The target was the DUF6966 domain-containing protein from Cardiobacterium.

Target sequence: MNYLDEIQNTVDDIIAILEKYDDDWANVFKRIKNNLYLNQKNTIRDIRYLYGGMGSFNDFVLQKDGNMPKDDNNKLYELRTKLYELCCQQTLS

Starting binder sequence: MTPEEVVDKLIEKGKKDPEAFLEVLRTGDKRIIKILISKSSIAMVVYLMEKYGPDFASKVQKALRFNKELQKEFRENPFKVLEEIEKASQ

In silico complex, binder last:
């Protein structure tokens, strides 16, 4: 599986979770998905810019109906960690 | 042990187990609570769900999203920002 396909699959998995809980973040990643193959360098940079402190993609929690779903929050934690690692591997030219 | 060291250790534990925040948030010194909720959105959401309820917790998390100026204000004085958001809701 090539590098962009791994990023695309990770983004697809993130969207599947976000659609259950958070339309705003889901729409951000749908735009990323649409642009990944058209504008690889800028899209990977845009993904990296989502990671930061409070309020960023790296620092939010899924909640619905007064609950923080443990399994989906754990899965999201793993997926966003994997996505960042993939986006940081871009230097292999 | 300094308050910052206590908070940093708790944040690491809370990444895997958010319920770890509950004891400190219910019984802890307000100085520790202030530092904790200013550094961790998970701790902030747990605090707001406990203190105000899930609707307000969701509102605050959404209000901080994409608003870098409000994020900075929150980091500096979270209780003041929470009061402002609560008043705007009423």
């Amino acid at each position: 599986m090539n590098y962009l396909d791994e990023i695309q699959n990770t983004v697809d998995d993130i969207i599947a979770i976000l659609e259950k809980y958070d339309d705003d973040w889901a729409n951000v990643f749908k735009r990323i998905k649409n642009n990944l193959y058209l504008n690889q360098k800028n899209t990977i940079r845009d993904i990296r810019y989502l990671y930061g402190g409070m309020g960023s993609f790296n620092d939010f929690v899924l909640q619905k109906d007064g609950n923080m779903p443990k399994d989906d929050n754990n899965k999201l934690y793993e997926l966003r960690t994997k996505l960042y690692e993939l986006c940081c591997q871009q230097t292999l030219s | 042990m300094t308050p910052e060291e206590v908070v940093d250790k708790l944040i690491e534990k809370g990444k895997k187990d958010p319920e770890a925040f509950l004891e400190v948030l219910r019984t802890g010194d307000k100085r520790i609570i202030k530092i904790l909720i200013s550094k961790s959105s998970i701790a902030m959401v747990v605090y707001l769900m406990e203190k105000y309820g899930p609707d307000f917790a969701s509102k605050v998390q959404k209000a901080l999203r994409f608003n870098k100026e409000l994020q900075k204000e929150f980091r500096e004085n979270p209780f003041k920002v929470l009061e402002e958001i609560e008043k705007a809701s009423q």

The structures and binding outcomes below were all computed, with no affinity measurements behind them.

The first mutant, p.Ser41Val, scored above the starting binder and became the template. In the binder's fourth helix, Ser41 had hydrogen-bonded to target Asp59 through both side chain and backbone. Valine gave up the hydroxyl but kept a backbone bond and added packing against target Met54, which binder Arg75 now reached too. Covering that greasy methionine probably repaid the lost polar bonding.

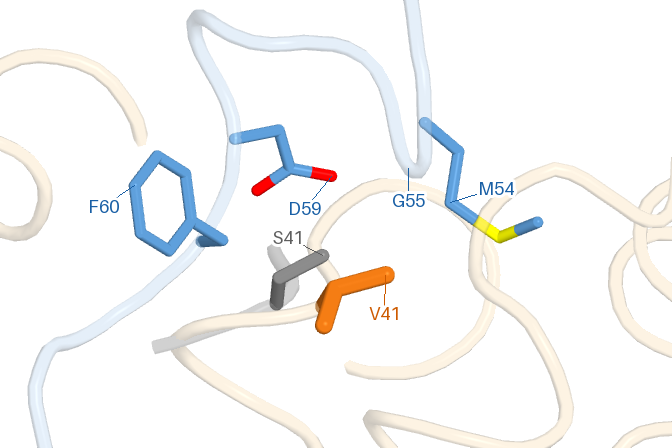
The p.Ser41Val site with target Met54, Gly55, Asp59 and Phe60; close-ups show the old side chain in gray, the new one in orange and target residues in blue. These views use one predicted model apiece and draw its polar contacts as dashes; the text goes by what most predictions agree on, which may be fewer bonds.

With p.Lys15Arg/p.Ser58Ala, predicted binding was improved, and both mutations joined the template. Lys15, in the first helix, had lain against target Asn58 and Tyr77. Arginine left Tyr77 but hydrogen-bonded to the backbone of target Gly52, plausibly helped by its longer reach, and kept the backbone bond to target Arg80. Binder position 58 only grazed target Gln63 as either residue. Binder Ser40 also gained a hydrogen bond to target Asp59, and binder Phe66 spread onto target Asp24 and Val28. Neither mutation was tested alone, so the credit could not be divided.

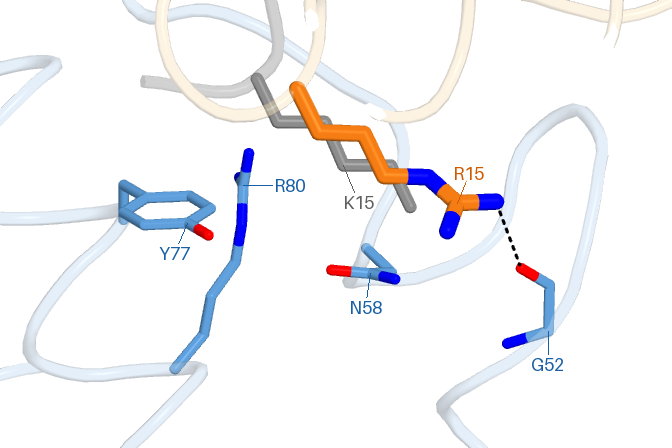
The p.Lys15Arg site with target Gly52, Asn58, Tyr77 and Arg80.

The pair p.Lys16Ile/p.Lys62Arg was inferior by the score and was dropped. Binder Lys16 had rested on target Tyr77, as lysine's long hydrocarbon stem can on a ring, whereas the shorter isoleucine merely brushed target Lys70. Arg62, like the lysine before it, hardly met target Asp24. The bonds from binder Arg15 to target Arg80 and binder Ser40 to target Asp59 disappeared, perhaps outweighing some new packing elsewhere.

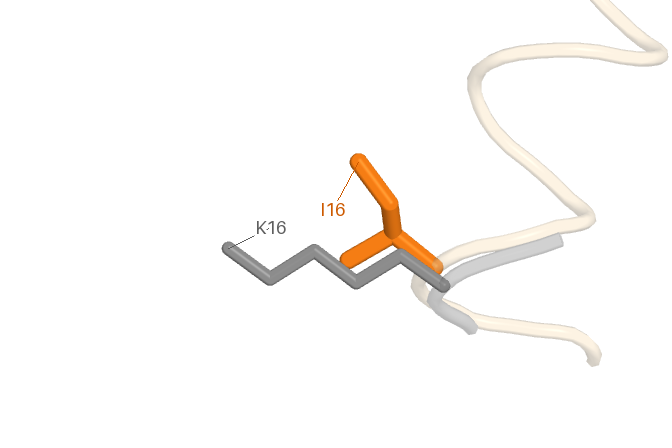
The p.Lys16Ile site with the old binder laid onto the new pose and no target residue near enough to draw.

Predicted affinity increased with p.Phe74His, which was carried forward. Both rings packed against target Met54 from the binder's sixth helix, and the only other change was that binder Arg15 left target Asn58. The contacts did not explain the gain, though a smaller, more polar ring might suit a partly exposed site.

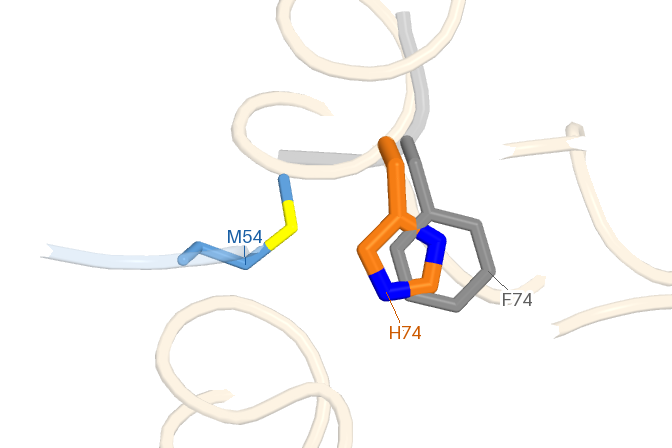
The p.Phe74His site with target Met54.

The mutant p.Gln71His/p.Arg75Tyr scored far below the template. Binder Gln71 and Arg75 had both lain against target Met54, and with rings in their place no reliable complex was predicted. Flexible side chains may fit around the methionine more easily, but the two effects could not be separated.

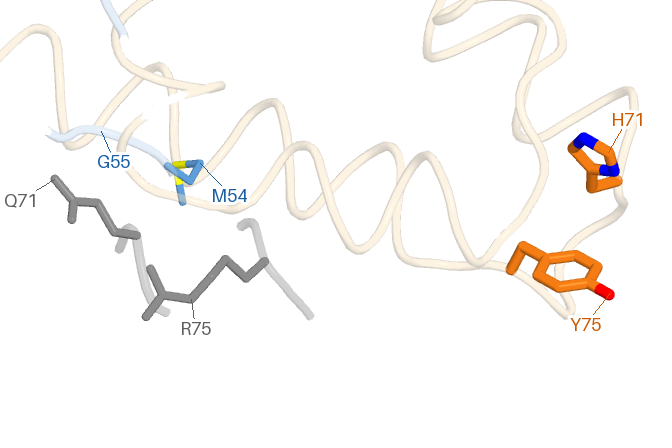
The p.Gln71His/p.Arg75Tyr mutant laid onto the template's pose, with target Met54 and Gly55.

For p.Lys62Tyr, predicted binding was sharply reduced. This fifth-helix position only skimmed target Asp24 before and after, yet the hydrogen bonds from binder Arg15 to target Gly52 and binder Ser40 to target Asp59 were lost. Removing a positive charge near an acidic loop of the target may have mattered, although the direct contacts offered little explanation.

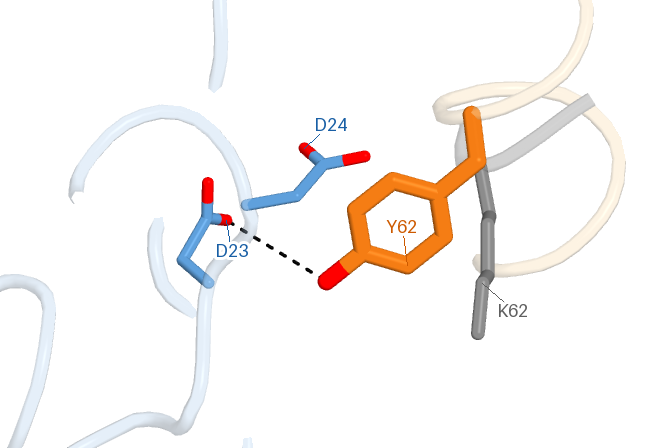
The p.Lys62Tyr site with target Asp23 and Asp24.

Predicted affinity fell steeply with p.Lys16Phe/p.Gln71Ile. Phe16 kept the packing on target Tyr77 and added target Asn74, while Ile71 still touched target Met54. However, binder Arg15, Ser40 and Gln61 lost their hydrogen bonds to target Gly52, Asp59 and Gln63, respectively. The added hydrophobic bulk apparently came at the expense of polar contacts elsewhere.

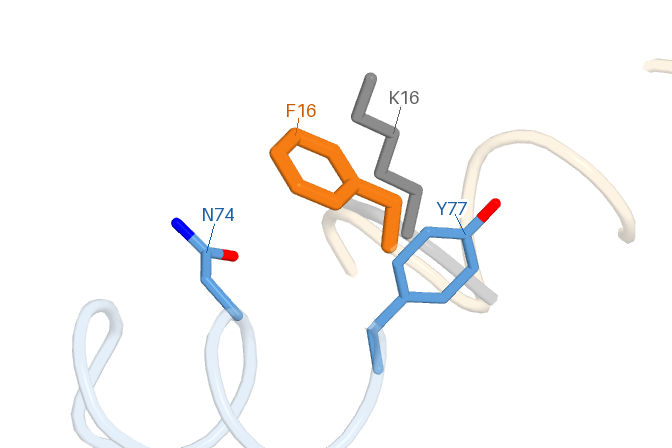
The p.Lys16Phe site with target Asn74 and Tyr77.

The single mutant p.Lys39Phe was far inferior by the score. Lys39, in the binder's third helix, had been only marginally in contact with target Met54 and Asp59, and the phenylalanine version could not be docked with confidence. The ring may have crowded the interface edge, or the charge near Asp59 may have been missed.

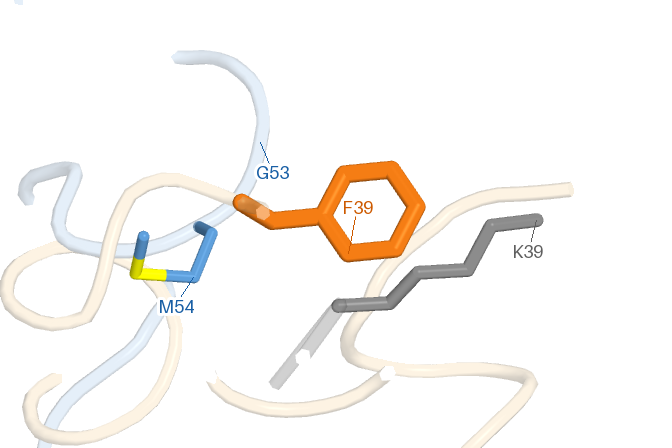
The p.Lys39Phe mutant laid onto the template's pose, with target Gly53 and Met54.

Next, p.His74Leu scored below the template. Leucine still packed on target Met54, but binder Ser40 and Ile42 lost hydrogen bonds to target Asp59. Binder Arg15 switched from target Gly52 to Asn58 and came near the like charge of target Arg80. Since histidine had now outscored both phenylalanine and leucine, some polarity seemed useful at position 74.

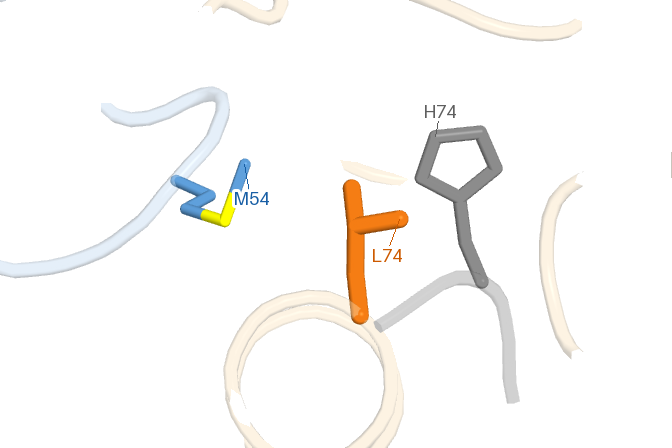
The p.His74Leu site with target Met54.

Combining p.Val41Tyr/p.Gln71His greatly reduced predicted binding. Tyr41 kept the backbone bond to target Asp59 and the contact with Met54, but packed on target Gly55 in place of Asp59. His71 stayed on Met54. Tyrosine may have been too large for the spot valine filled, though His71 could also have been responsible.

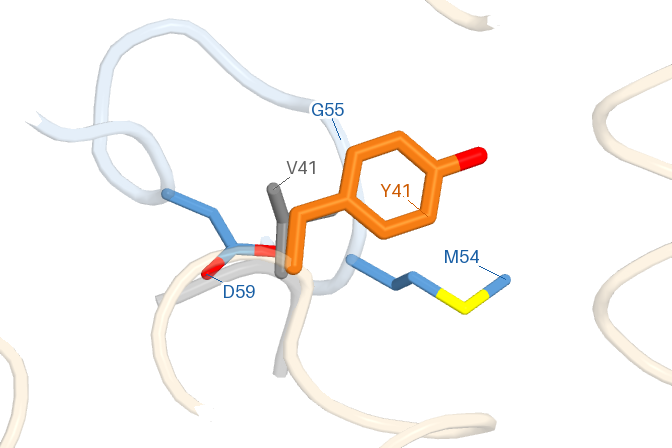
The p.Val41Tyr site with target Met54, Gly55 and Asp59.

With p.Ser38Leu/p.Phe66Tyr, predicted affinity decreased markedly. Binder Ser38 had sat at the fringe of target Met54, and Phe66, in a binder loop, had covered target Asp24, Trp25 and Val28. The mutant had no dependable pose to inspect. Extra bulk at 38 or a hydroxyl against that largely nonpolar patch could each have been costly.

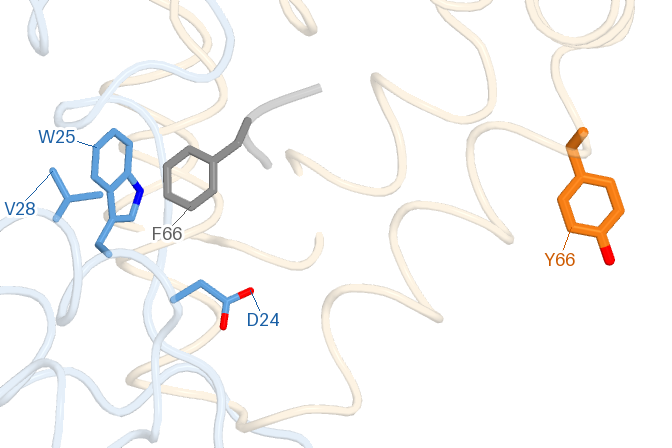
The p.Phe66Tyr site laid onto the template's pose, with target Asp24, Trp25 and Val28.

The mutant p.Glu12Ile/p.Phe66Met came in far below the template's score. Binder Glu12 had made no lasting contact, and isoleucine only just reached target Tyr77. Met66 held none of the phenylalanine's contacts, suggesting that the patch around target Trp25 preferred a broad, flat ring. New contacts formed around target Lys70, Asn73 and Asn74, but the hydrogen bonds from binder Arg15 to target Gly52 and binder Ser40 to target Asp59 went missing.

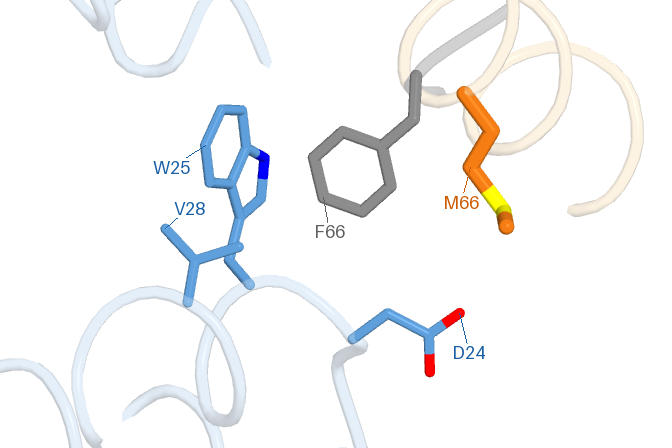
The p.Phe66Met site with target Asp24, Trp25 and Val28.

On its own, p.Gln71Ser strongly reduced predicted binding. No trustworthy pose remained, and serine was probably too short to replace glutamine's packing on target Met54. Histidine and isoleucine had appeared here only in double mutants, all scoring poorly, so glutamine's mix of length, flexibility and polarity may have been what counted.

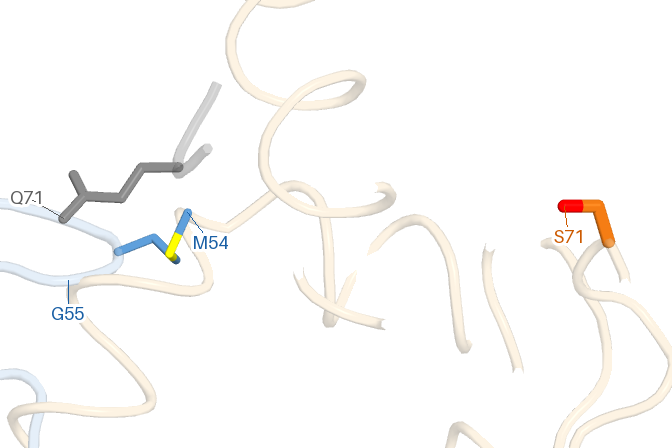
The p.Gln71Ser mutant laid onto the template's pose, with target Met54 and Gly55.

By the score, p.Ile42Tyr was much inferior. From the fourth helix, Ile42 had packed on target Asp59, Phe60 and Val61 and made a backbone bond to Asp59. Tyrosine kept only Val61 and reached toward target Met68, while binder Arg15 lost its hydrogen bonds and binder Lys16 left target Tyr77. The large ring seemed to push the binder out of register.

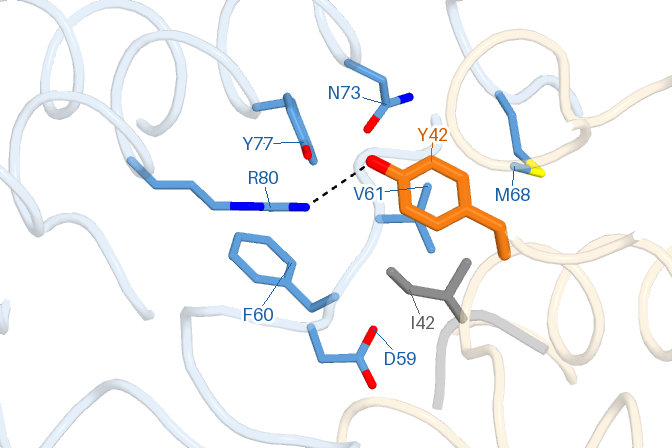
The p.Ile42Tyr site with target Asp59, Phe60, Val61, Met68 and neighboring residues.

Predicted binding was essentially unchanged by p.Ile42Val, and the template kept isoleucine. Valine preserved the packing on target Asp59, Phe60 and Val61 along with the backbone bond, and binder Arg15 gained contact with target Asn58. A compact, branched side chain appeared sufficient here.

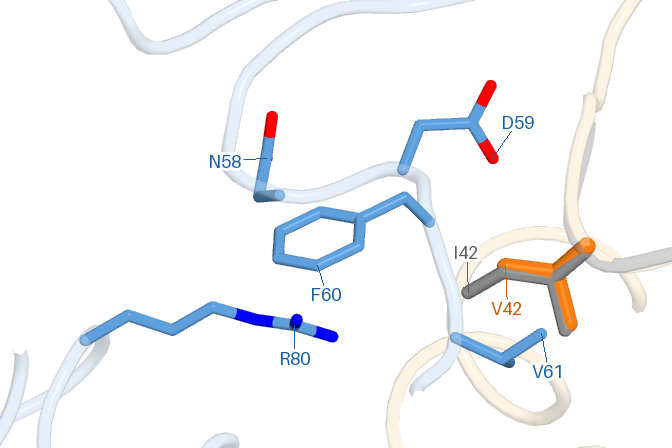
The p.Ile42Val site with target Asn58, Asp59, Phe60, Val61 and Arg80.

The pair p.Met49Leu/p.Lys62Ala caused a large decrease in predicted affinity. Binder Met49 had spanned target Asn67 and Met68, but the shorter leucine reached only Met68, and Ala62 lost even the faint contact with target Asp24. Binder Pro18 also left Met68, and binder Arg15 and Gln61 lost their bonds to target Gly52 and Gln63. Either lost reach or lost charge could have contributed.

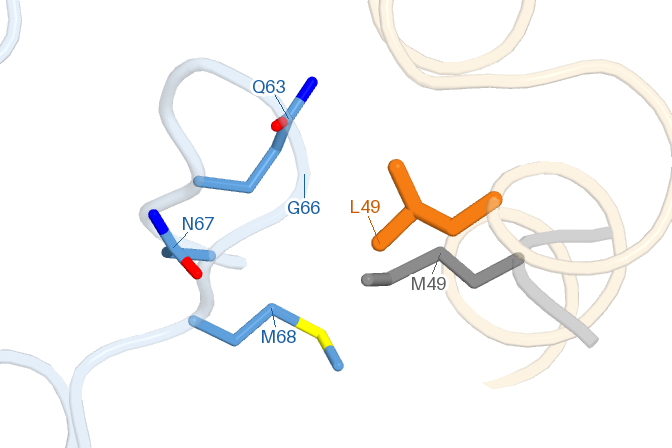
The p.Met49Leu site with target Gln63, Gly66, Asn67 and Met68.

The mutant p.Ser38Val scored far below the template. Serine had scarcely touched target Met54, yet valine left the binding pose uncertain, as the double mutant containing Leu38 had. The contacts did not account for this; the binder's third helix may have needed a small or polar residue there.

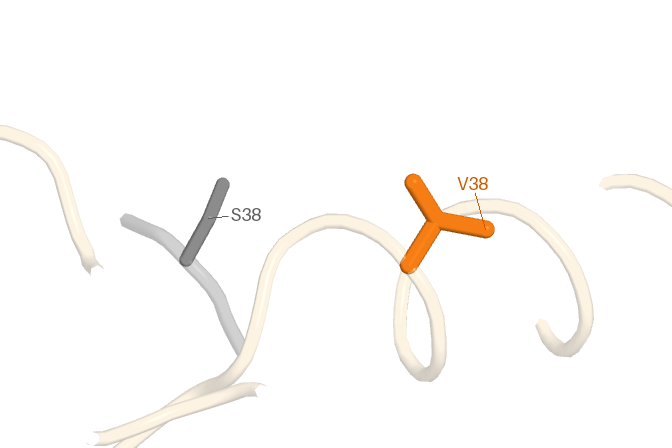
The p.Ser38Val mutant laid onto the template's pose, with no target residue near enough to draw.

The best design overall was p.Lys15Arg/p.Ser41Val/p.Ser58Ala/p.Phe74His, which scored far above the starting binder and had a confidently predicted interface.

Final binder sequence: MTPEEVVDKLIEKGRKDPEAFLEVLRTGDKRIIKILISKSVIAMVVYLMEKYGPDFAAKVQKALRFNKELQKEHRENPFKVLEEIEKASQ

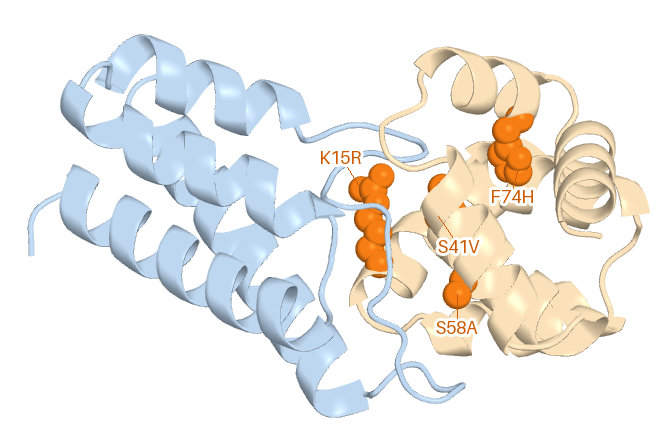
The final complex, with the target in pale blue, the binder in pale orange and side chains differing from the start as orange spheres.

The predictions favored a binder that gripped the target loop from Gly52 to Val61. That meant compact, branched side chains at binder 41 and 42 (valine, then isoleucine or valine) with backbone bonds to target Asp59, supported by a hydrogen bond from binder Ser40 and by binder Arg15 bonding to target Gly52 and Arg80. Target Met54 was best surrounded by binder Val41 and the polar Gln71, His74 and Arg75. On the flanks, the favored design placed binder Phe66 on target Trp25 and Val28, binder Arg65 and Gln61 in polar contact with target Asp23 and Gln63, binder Lys16 on target Tyr77, and the nonpolar binder Pro18, Val45, Val46 and Met49 over target Val61 and Met68.

The predictions disfavored tyrosine at binder 42, serine at 71 and leucine at 74 and, on the weaker evidence of double mutants, tyrosine at 41 or replacing Lys16, Met49, Phe66 or Arg75. They also argued against hydrophobic or aromatic replacements for binder Ser38, Lys39 and Lys62, which hardly contacted the target but were costly to change.